Side-chain changes in a minibinder against a Chromobacteriaceae STAS domain

The binder covers a mostly helical patch on a STAS domain-containing protein from Chromobacteriaceae. Much of this surface is nonpolar, with isoleucines, leucines and alanines interspersed with a few polar side chains. The binder has 72 residues and lays two helices across it. All structures and binding effects here are computed, and none has been measured.

Target sequence: MARARKKSDAQHSAPAALSTTPFQLTLSGEQTIYQAAELHQQLTEALGKHTAIQLELSCVSELDCAIAQVLIWLRGEAGARGVALEFIAPSQPVQDFIRLIGLQPLLPLEELAHGS

Starting binder: RRSSSSEEELLRLFQKNEELLIDFLNLSSEWSSSSSESDEEREREEERERLRSEIIESNEEFMEVVRRLRRD

The predicted pose of the binder on its target:
């Protein structure tokens, strides 16, 4: 029972804040409509528990319209909730799909080149 | 510029498909939360199947438009 894992802040540089560390999720392999429900549930949960989300996309081998739509939905939800969102290292298939269909206005991936 | 008009239509179709997808995802979530086995749950499952089919069909229509724009 003790305290809620409360370590007094003075001893450690990282206080017991609510996950100041970004939530990282790695997508890999085929990402299609058949993965959308599970992905949507994971992201919804992360949006409620974290102040920042990083999606690592370097191992994605295929991207579907449905998953791209989930990512666009995620941008909107993160913005509405004040959650920081970053797409990290989009694989070549992801970049090709976004460029092919012209989704840069909805999924701007320029952060790839600058890494700011 | 004419390509701007075509790309606006493309994005509109894509956003319409997003709305269908979100409805589908919300039904899937509510299904798990309900934990009911009534006729109402069966009707929701039928609606979910209908939405999935619409999403797939709309996404194929979207990709046809994309192919036309890219062959340009």
């Amino acid at each position: 029972m003790a305290r809620a894992r409360k370590k007094s802040d003075a001893q450690h540089s990282a206080p017991a804040a609510l996950s100041t560390t970004p939530f990282q999720l790695t997508l890999s392999g085929e990402q299609t409509i058949y993965q959308a429900a599970e992905l949507h549930q994971q992201l919804t949960e992360a949006l409620g528990k974290h102040t920042a989300i990083q999606l690592e996309l370097s191992c994605v081998s295929e991207l579907d319209c449905a998953i791209a739509q989930v990512l666009i939905w995620l941008r909107g939800e993160a913005g509405a909730r004040g959650v920081a969102l970053e797409f990290i290292a989009p694989s070549q298939p992801v970049q090709d799909f976004i460029r092919l269909i012209g989704l840069q206005p909805l999924l701007p991936l320029e952060e790839l080149a600058h890494g700011s | 510029r004419r390509s701007s008009s075509s790309e606006e239509e493309l994005l509109r179709l894509f956003q319409k498909n997003e709305e269908l997808l979100i409805d589908f995802l919300n039904l899937s979530s509510e299904w798990s939360s309900s934990s009911s086995e009534s006729d109402e749950e069966r009707e929701r499952e039928e609606e979910r199947e209908r939405l999935r089919s619409e999403i797939i069909e709309s996404n194929e229509e979207f990709m046809e438009v994309v192919r036309r724009l890219r062959r340009d």

At the start, the binder's first helix sets F14 against the target's C65, Q69, I72 and L103, and L25 against A36, A37 and H40. Its second helix reaches the target's I33 through I55 and I56, and the area around F97, L100 and I101 through F62, M63, V66 and R70. Each design mutates the running best, initially this starting binder, and is compared with it.

Basically, the first design, I22R with V66A, pushes predicted binding downward. I22 on the first helix rests against the target's W73, whereas arginine finds no steady partner. V66 on the second helix touches the target's L100 and I101, and the shorter alanine reaches only L100. Nearby, the binder's M63 loses the target's C65 and I101, and R70 loses its hydrogen bond to the L100 backbone, although N59 gains one to the C65 backbone. Both mutations remove nonpolar contact, so either could be responsible. Neither is kept.

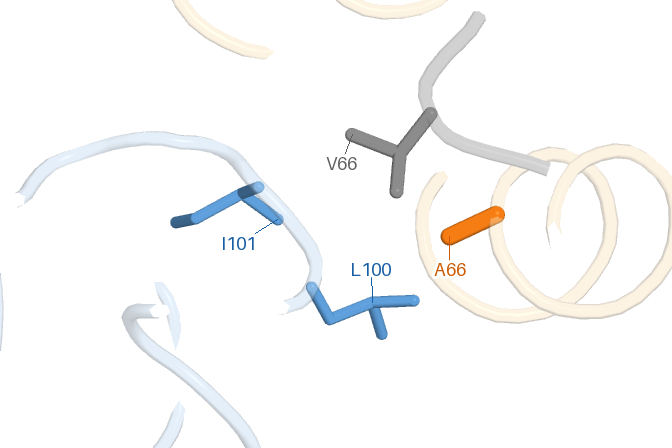
V66A beside the target's L100 and I101, with the old side chain in gray, the new one in orange and target residues in blue. The close-ups each come from a single predicted structure, whose polar contacts are dashed; the description keeps to bonds found in a majority of the models.

For F14I with E18S, the prediction is that binding suffers badly. In the running best, F14 lies among the target's C65, Q69, I72 and L103 and makes a backbone hydrogen bond with Q69, which E18 also touches. The variant has no reliable modelled placement, so its contacts cannot be read. Trading a broad ring for a branched side chain while shortening its neighbor plausibly leaves this area underfilled. The pair is dropped.

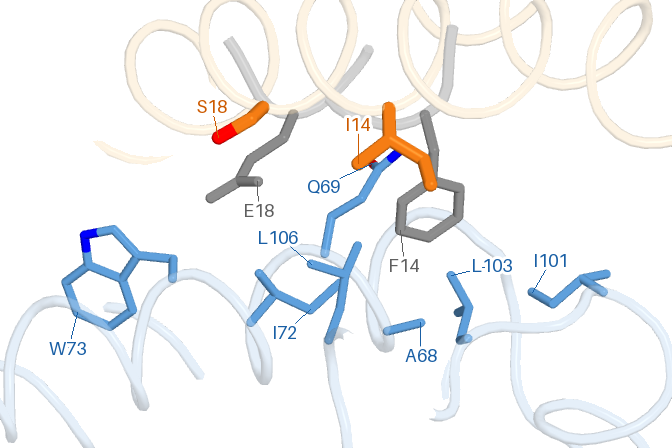
F14I and E18S, overlaid on the earlier design's pose, near the target's Q69, I72 and L103.

Within the binder, the L11F and F14H changes sharply decrease predicted affinity for the target. L11 only grazes the target's L103 and L106, one turn from the well-surrounded F14. Again the complex cannot be modelled with confidence. Histidine is smaller and more polar than phenylalanine and may suit these greasy surroundings poorly, though the added bulk at 11 could also matter. The starting binder stays the running best.

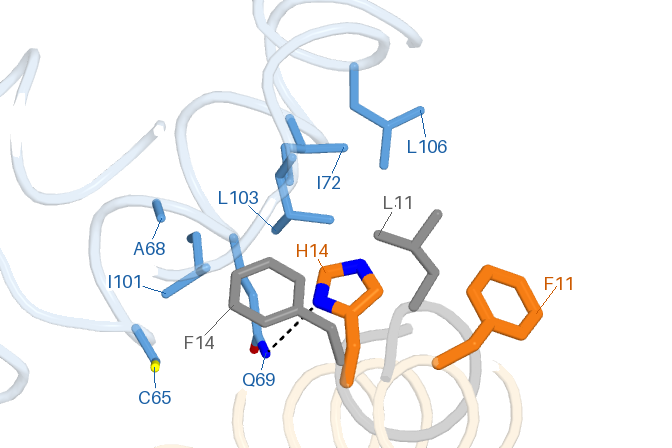
L11F and F14H near the target's Q69, I72, L103 and L106.

Against the target, N26E with V66A makes for a worse predicted binder. N26 on the first helix just brushes the target's H40, and glutamate holds no contact. A66 in the binder again reaches the target's L100 but misses I101. The binder also loses R70's hydrogen bond to L100, M63's contact with C65 and L25's with A36. Two weaker designs now share V66A, which suggests that the valine's bulk is useful, without isolating it. Both mutations are discarded.

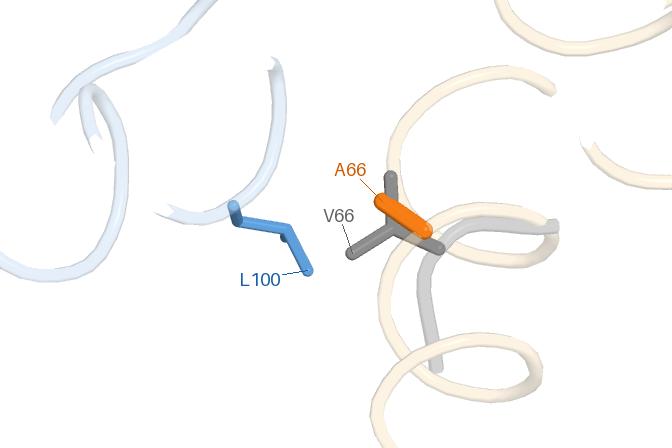
V66A beside the target's L100, with the old binder overlaid on the new pose.

Basically, N59Q pushes predicted binding upward. N59 on the second helix touches the target's C65 and hydrogen-bonds to Q69. Glutamine carries the same amide one carbon farther out, and it hydrogen-bonds to the target's loop residue D64 instead, lying against both D64 and C65. The extra reach seems to suit this spot, even though the binder's M63 slips off C65. This design becomes the running best.

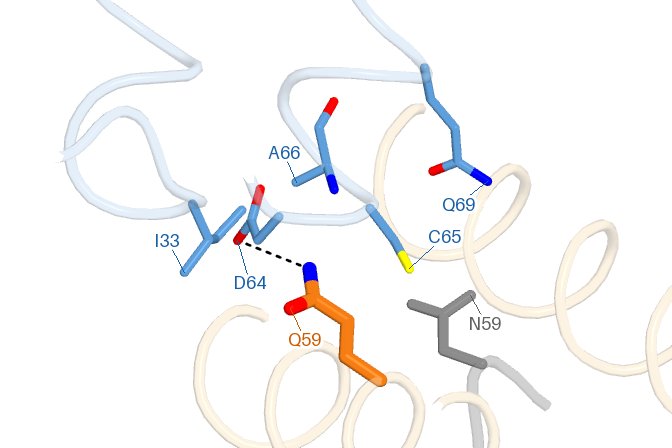
N59Q among the target's D64, C65, A66 and Q69.

I56R, on its own, seems to hurt binding in the prediction. In the running best, I56 on the second helix sits against the target's I33 and Y34. Arginine forms a hydrogen bond to Y34 but gives up that packing. An exposed hydrogen bond competes with water and may not repay the lost nonpolar contact, so the running best retains isoleucine.

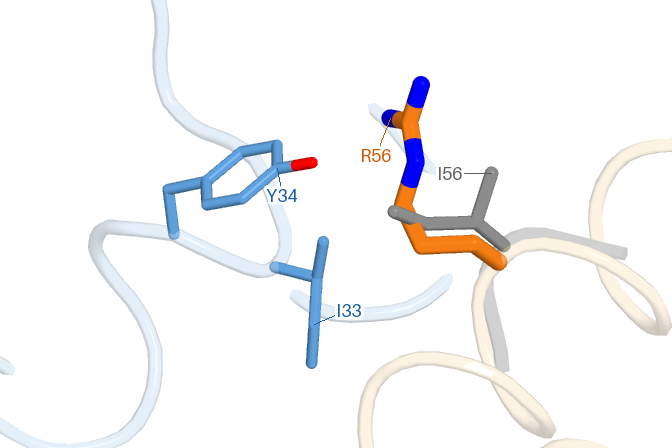
I56R next to the target's I33 and Y34.

Within the binder, making F14W and I56R together increases predicted affinity for the target. F14 at this stage touches the target's Q69, I72 and L103. Tryptophan keeps those and the backbone hydrogen bond to Q69, and extends to C65 and I101. R56 this time lies against the target's I33 and Y34, as isoleucine does. Since this design differs from the previous one only by F14W, the credit goes to tryptophan, whose larger ring probably fills the site more completely. Both mutations enter the running best.

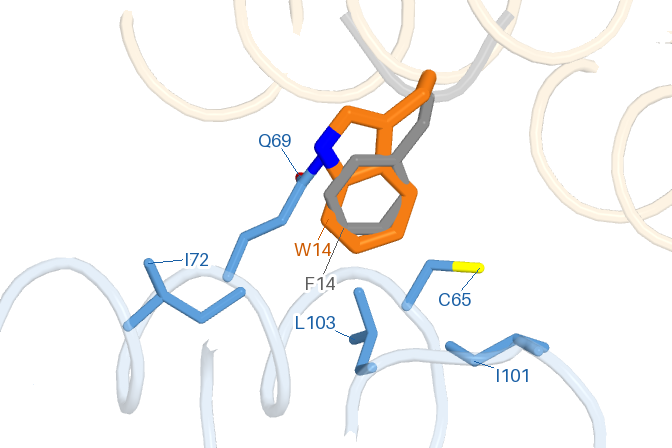
F14W among the target's C65, Q69, I72, I101 and L103.

Against the target, L21Y is predicted to make a much worse binder. L21 on the first helix rests on the target's A66, and with tyrosine there is no trustworthy pose to inspect. A leucine facing an alanine suggests closely spaced helices, which may leave no room for a rigid ring and no partner for its hydroxyl. Leucine stays.

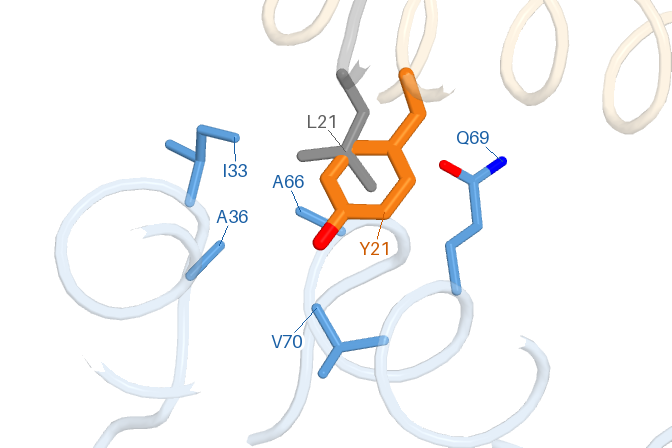
L21Y near the target's A36, A66, Q69 and V70.

Basically, N17M with I55F pushes modelled binding upward. N17 on the first helix hardly reaches the target's C65 and Q69, while the flexible, nonpolar methionine settles against C65. On the second helix, I55 touches only the target's I33, and phenylalanine spans I33, C65 and A66. The binder's E18 regains contact with Q69, and Q59 loses its hydrogen bond to D64. Better nonpolar coverage around C65 is a likely explanation, but the two contributions cannot be separated. Both are carried forward.

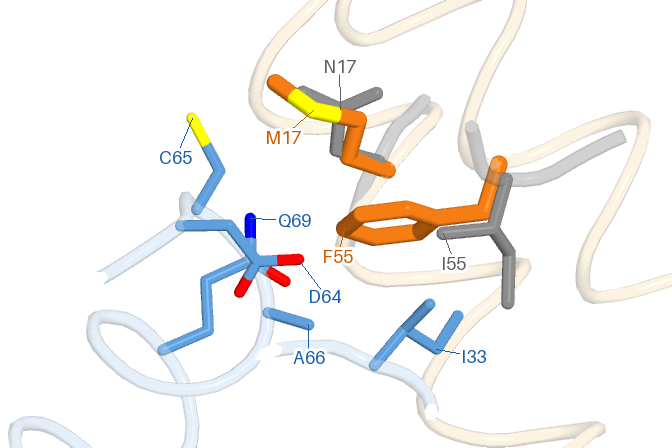
N17M and I55F around the target's I33, C65 and A66.

The combination of N26E and S32R seems not to matter for predicted binding. Position 26 has no steady contact as either asparagine or glutamate. S32, also on the first helix, has none, while arginine reaches the target's Q41. That contact is at the edge of the site and apparently adds little. The neutral result also hints that V66A is the costly half of the earlier pairing with N26E. The running best is unchanged.

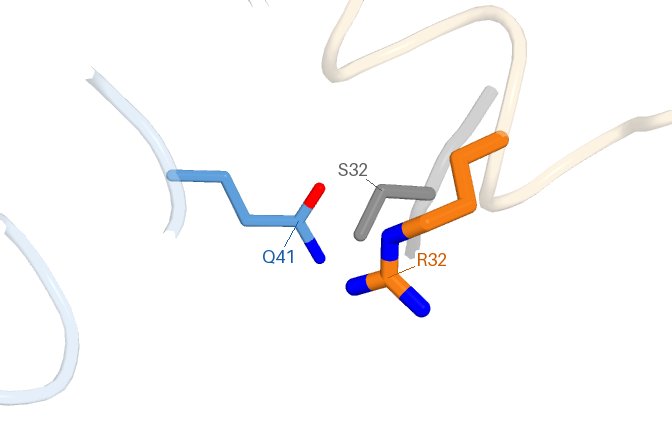
S32R beside the target's Q41.

Within the binder, the F24W change decreases computed affinity for the target. F24 on the first helix lies against the target's I33 and A37, and tryptophan holds on to I33 alone. The swap that helps at 14 thus loses contact here, perhaps because the wider ring cannot sit as close to A37. Phenylalanine is retained.

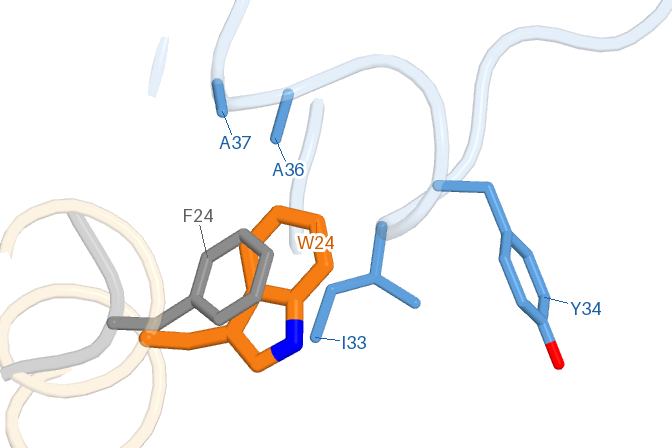
F24W near the target's I33, Y34, A36 and A37.

Against the target, L25Y with F62L makes for a weaker binder in the prediction. Tyrosine at 25 meets the same target residues as leucine: A36, A37 and H40. F62 on the second helix covers the target's C65 and I101, which leucine only skims, and the neighboring M63 loses the target's F97. The contacts point toward the missing ring at 62, although a cost from tyrosine cannot be excluded. Neither mutation is adopted.

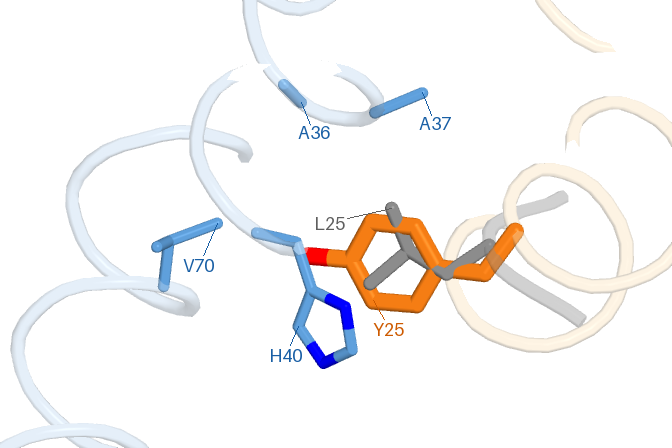
L25Y against the target's A36, A37 and H40.

Basically, F62Y with R68Q leaves predicted binding about where it is. Tyrosine keeps the ring and covers the target's C65 and I101 just as phenylalanine does, which fits the idea that position 62 needs aromatic bulk. Position 68 on the second helix has no lasting target contact before or after. The running best stands.

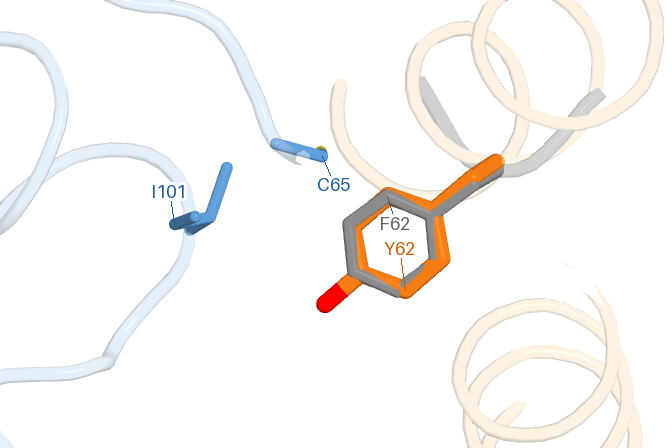
F62Y beside the target's C65 and I101.

S32R alone seems to make little difference to modelled binding. Where serine has no steady partner, arginine now both touches the target's Q41 and hydrogen-bonds to it. A flexible side chain at a wet edge probably gives up about as much in hydration and mobility as it gains, and the mutation is not kept.

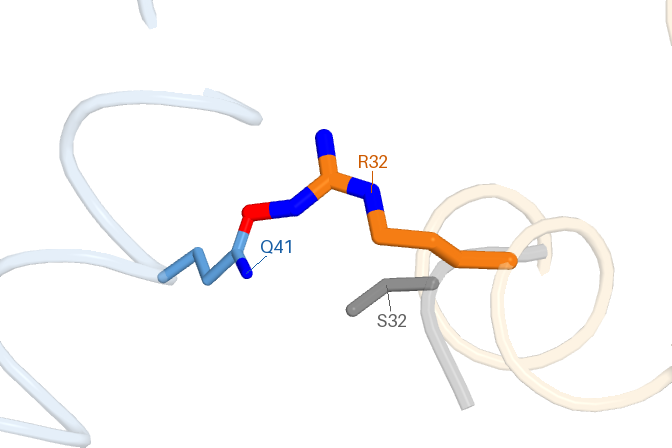
S32R and the target's Q41.

Within the binder, the R2T change does not appreciably alter predicted affinity for the target. Position 2 is at the start of the first helix, and neither arginine nor threonine keeps any contact with the target, so the mutation has little to act on. R2 stays.

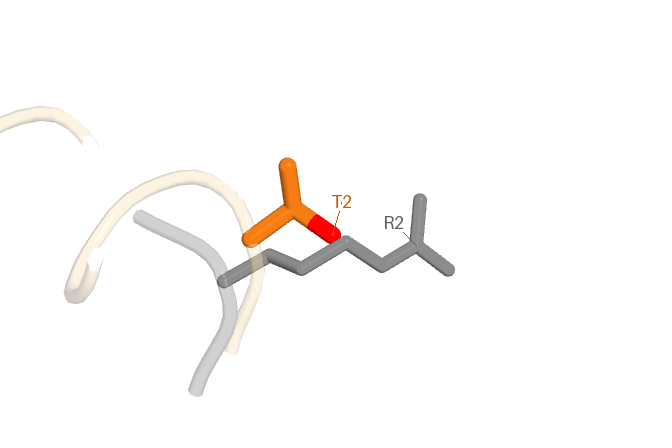
R2T, with no target residue close enough to be drawn.

Against the target, R52K makes for an essentially unchanged predicted binder. Both side chains lie along the target's I33 and Y34 from the second helix, presumably using their similar hydrocarbon stems. The binder's W14 picks up contact with the target's I101, with no evident benefit. The running best keeps arginine.

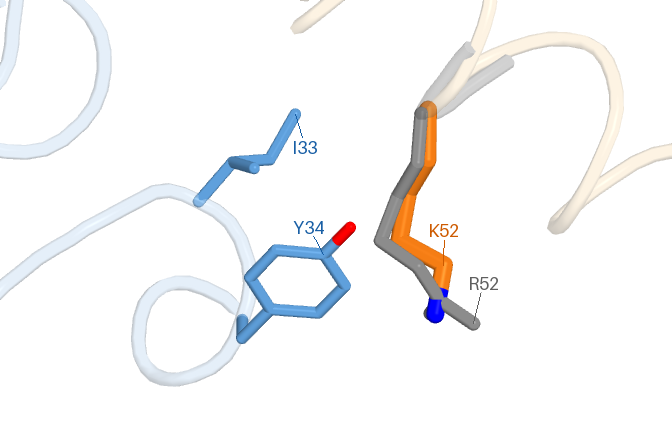
R52K alongside the target's I33 and Y34.

The best design overall is the one reached with N17M and I55F, which also carries N59Q, F14W and I56R. It is predicted to bind far better than the starting binder, with a confidently modelled interface.

Final binder: RRSSSSEEELLRLWQKMEELLIDFLNLSSEWSSSSSESDEEREREEERERLRSEFRESQEEFMEVVRRLRRD

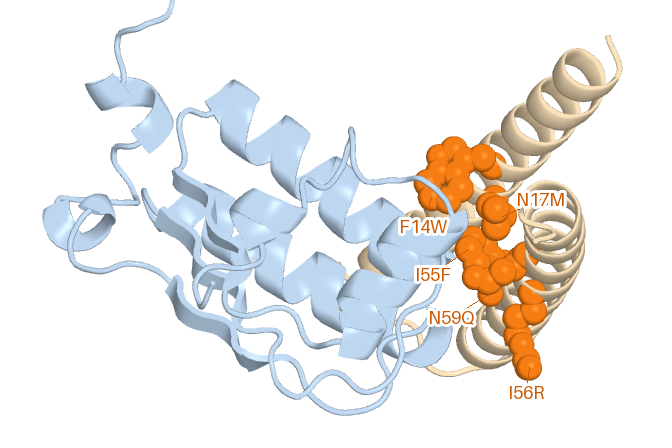
The whole final complex, with the target in pale blue, the binder in pale orange and side chains that differ from the start as orange spheres.

For this target, the predictions favor close nonpolar coverage around C65 and its neighbors. Binder position 14 does best with tryptophan, facing the target's C65, Q69, I72 and L103. Methionine at 17 and phenylalanine at 55 are favored as a pair, closing in on C65 from both helices. Position 59 prefers glutamine to asparagine; in the final model it lies against the target's D64 and C65 and hydrogen-bonds to the C65 backbone. An aromatic ring at 62, along with M63 and V66, covers the area around the target's F97, L100 and I101.

Elsewhere, the predictions favor matching size to the available space: leucine at 21 over the target's A66, and phenylalanine at 24 over I33 and A37, with L25 left in place against A36, A37 and H40. Arginine or lysine serves at 52, while R56 is carried along with no demonstrated benefit. They argue against tyrosine at 21 and tryptophan at 24 and, less cleanly because those mutations come in pairs, against shrinking 14, 62 or 66. Polar swaps at 2, 26, 32 and 68, on the rim or away from the target, offer little predicted gain.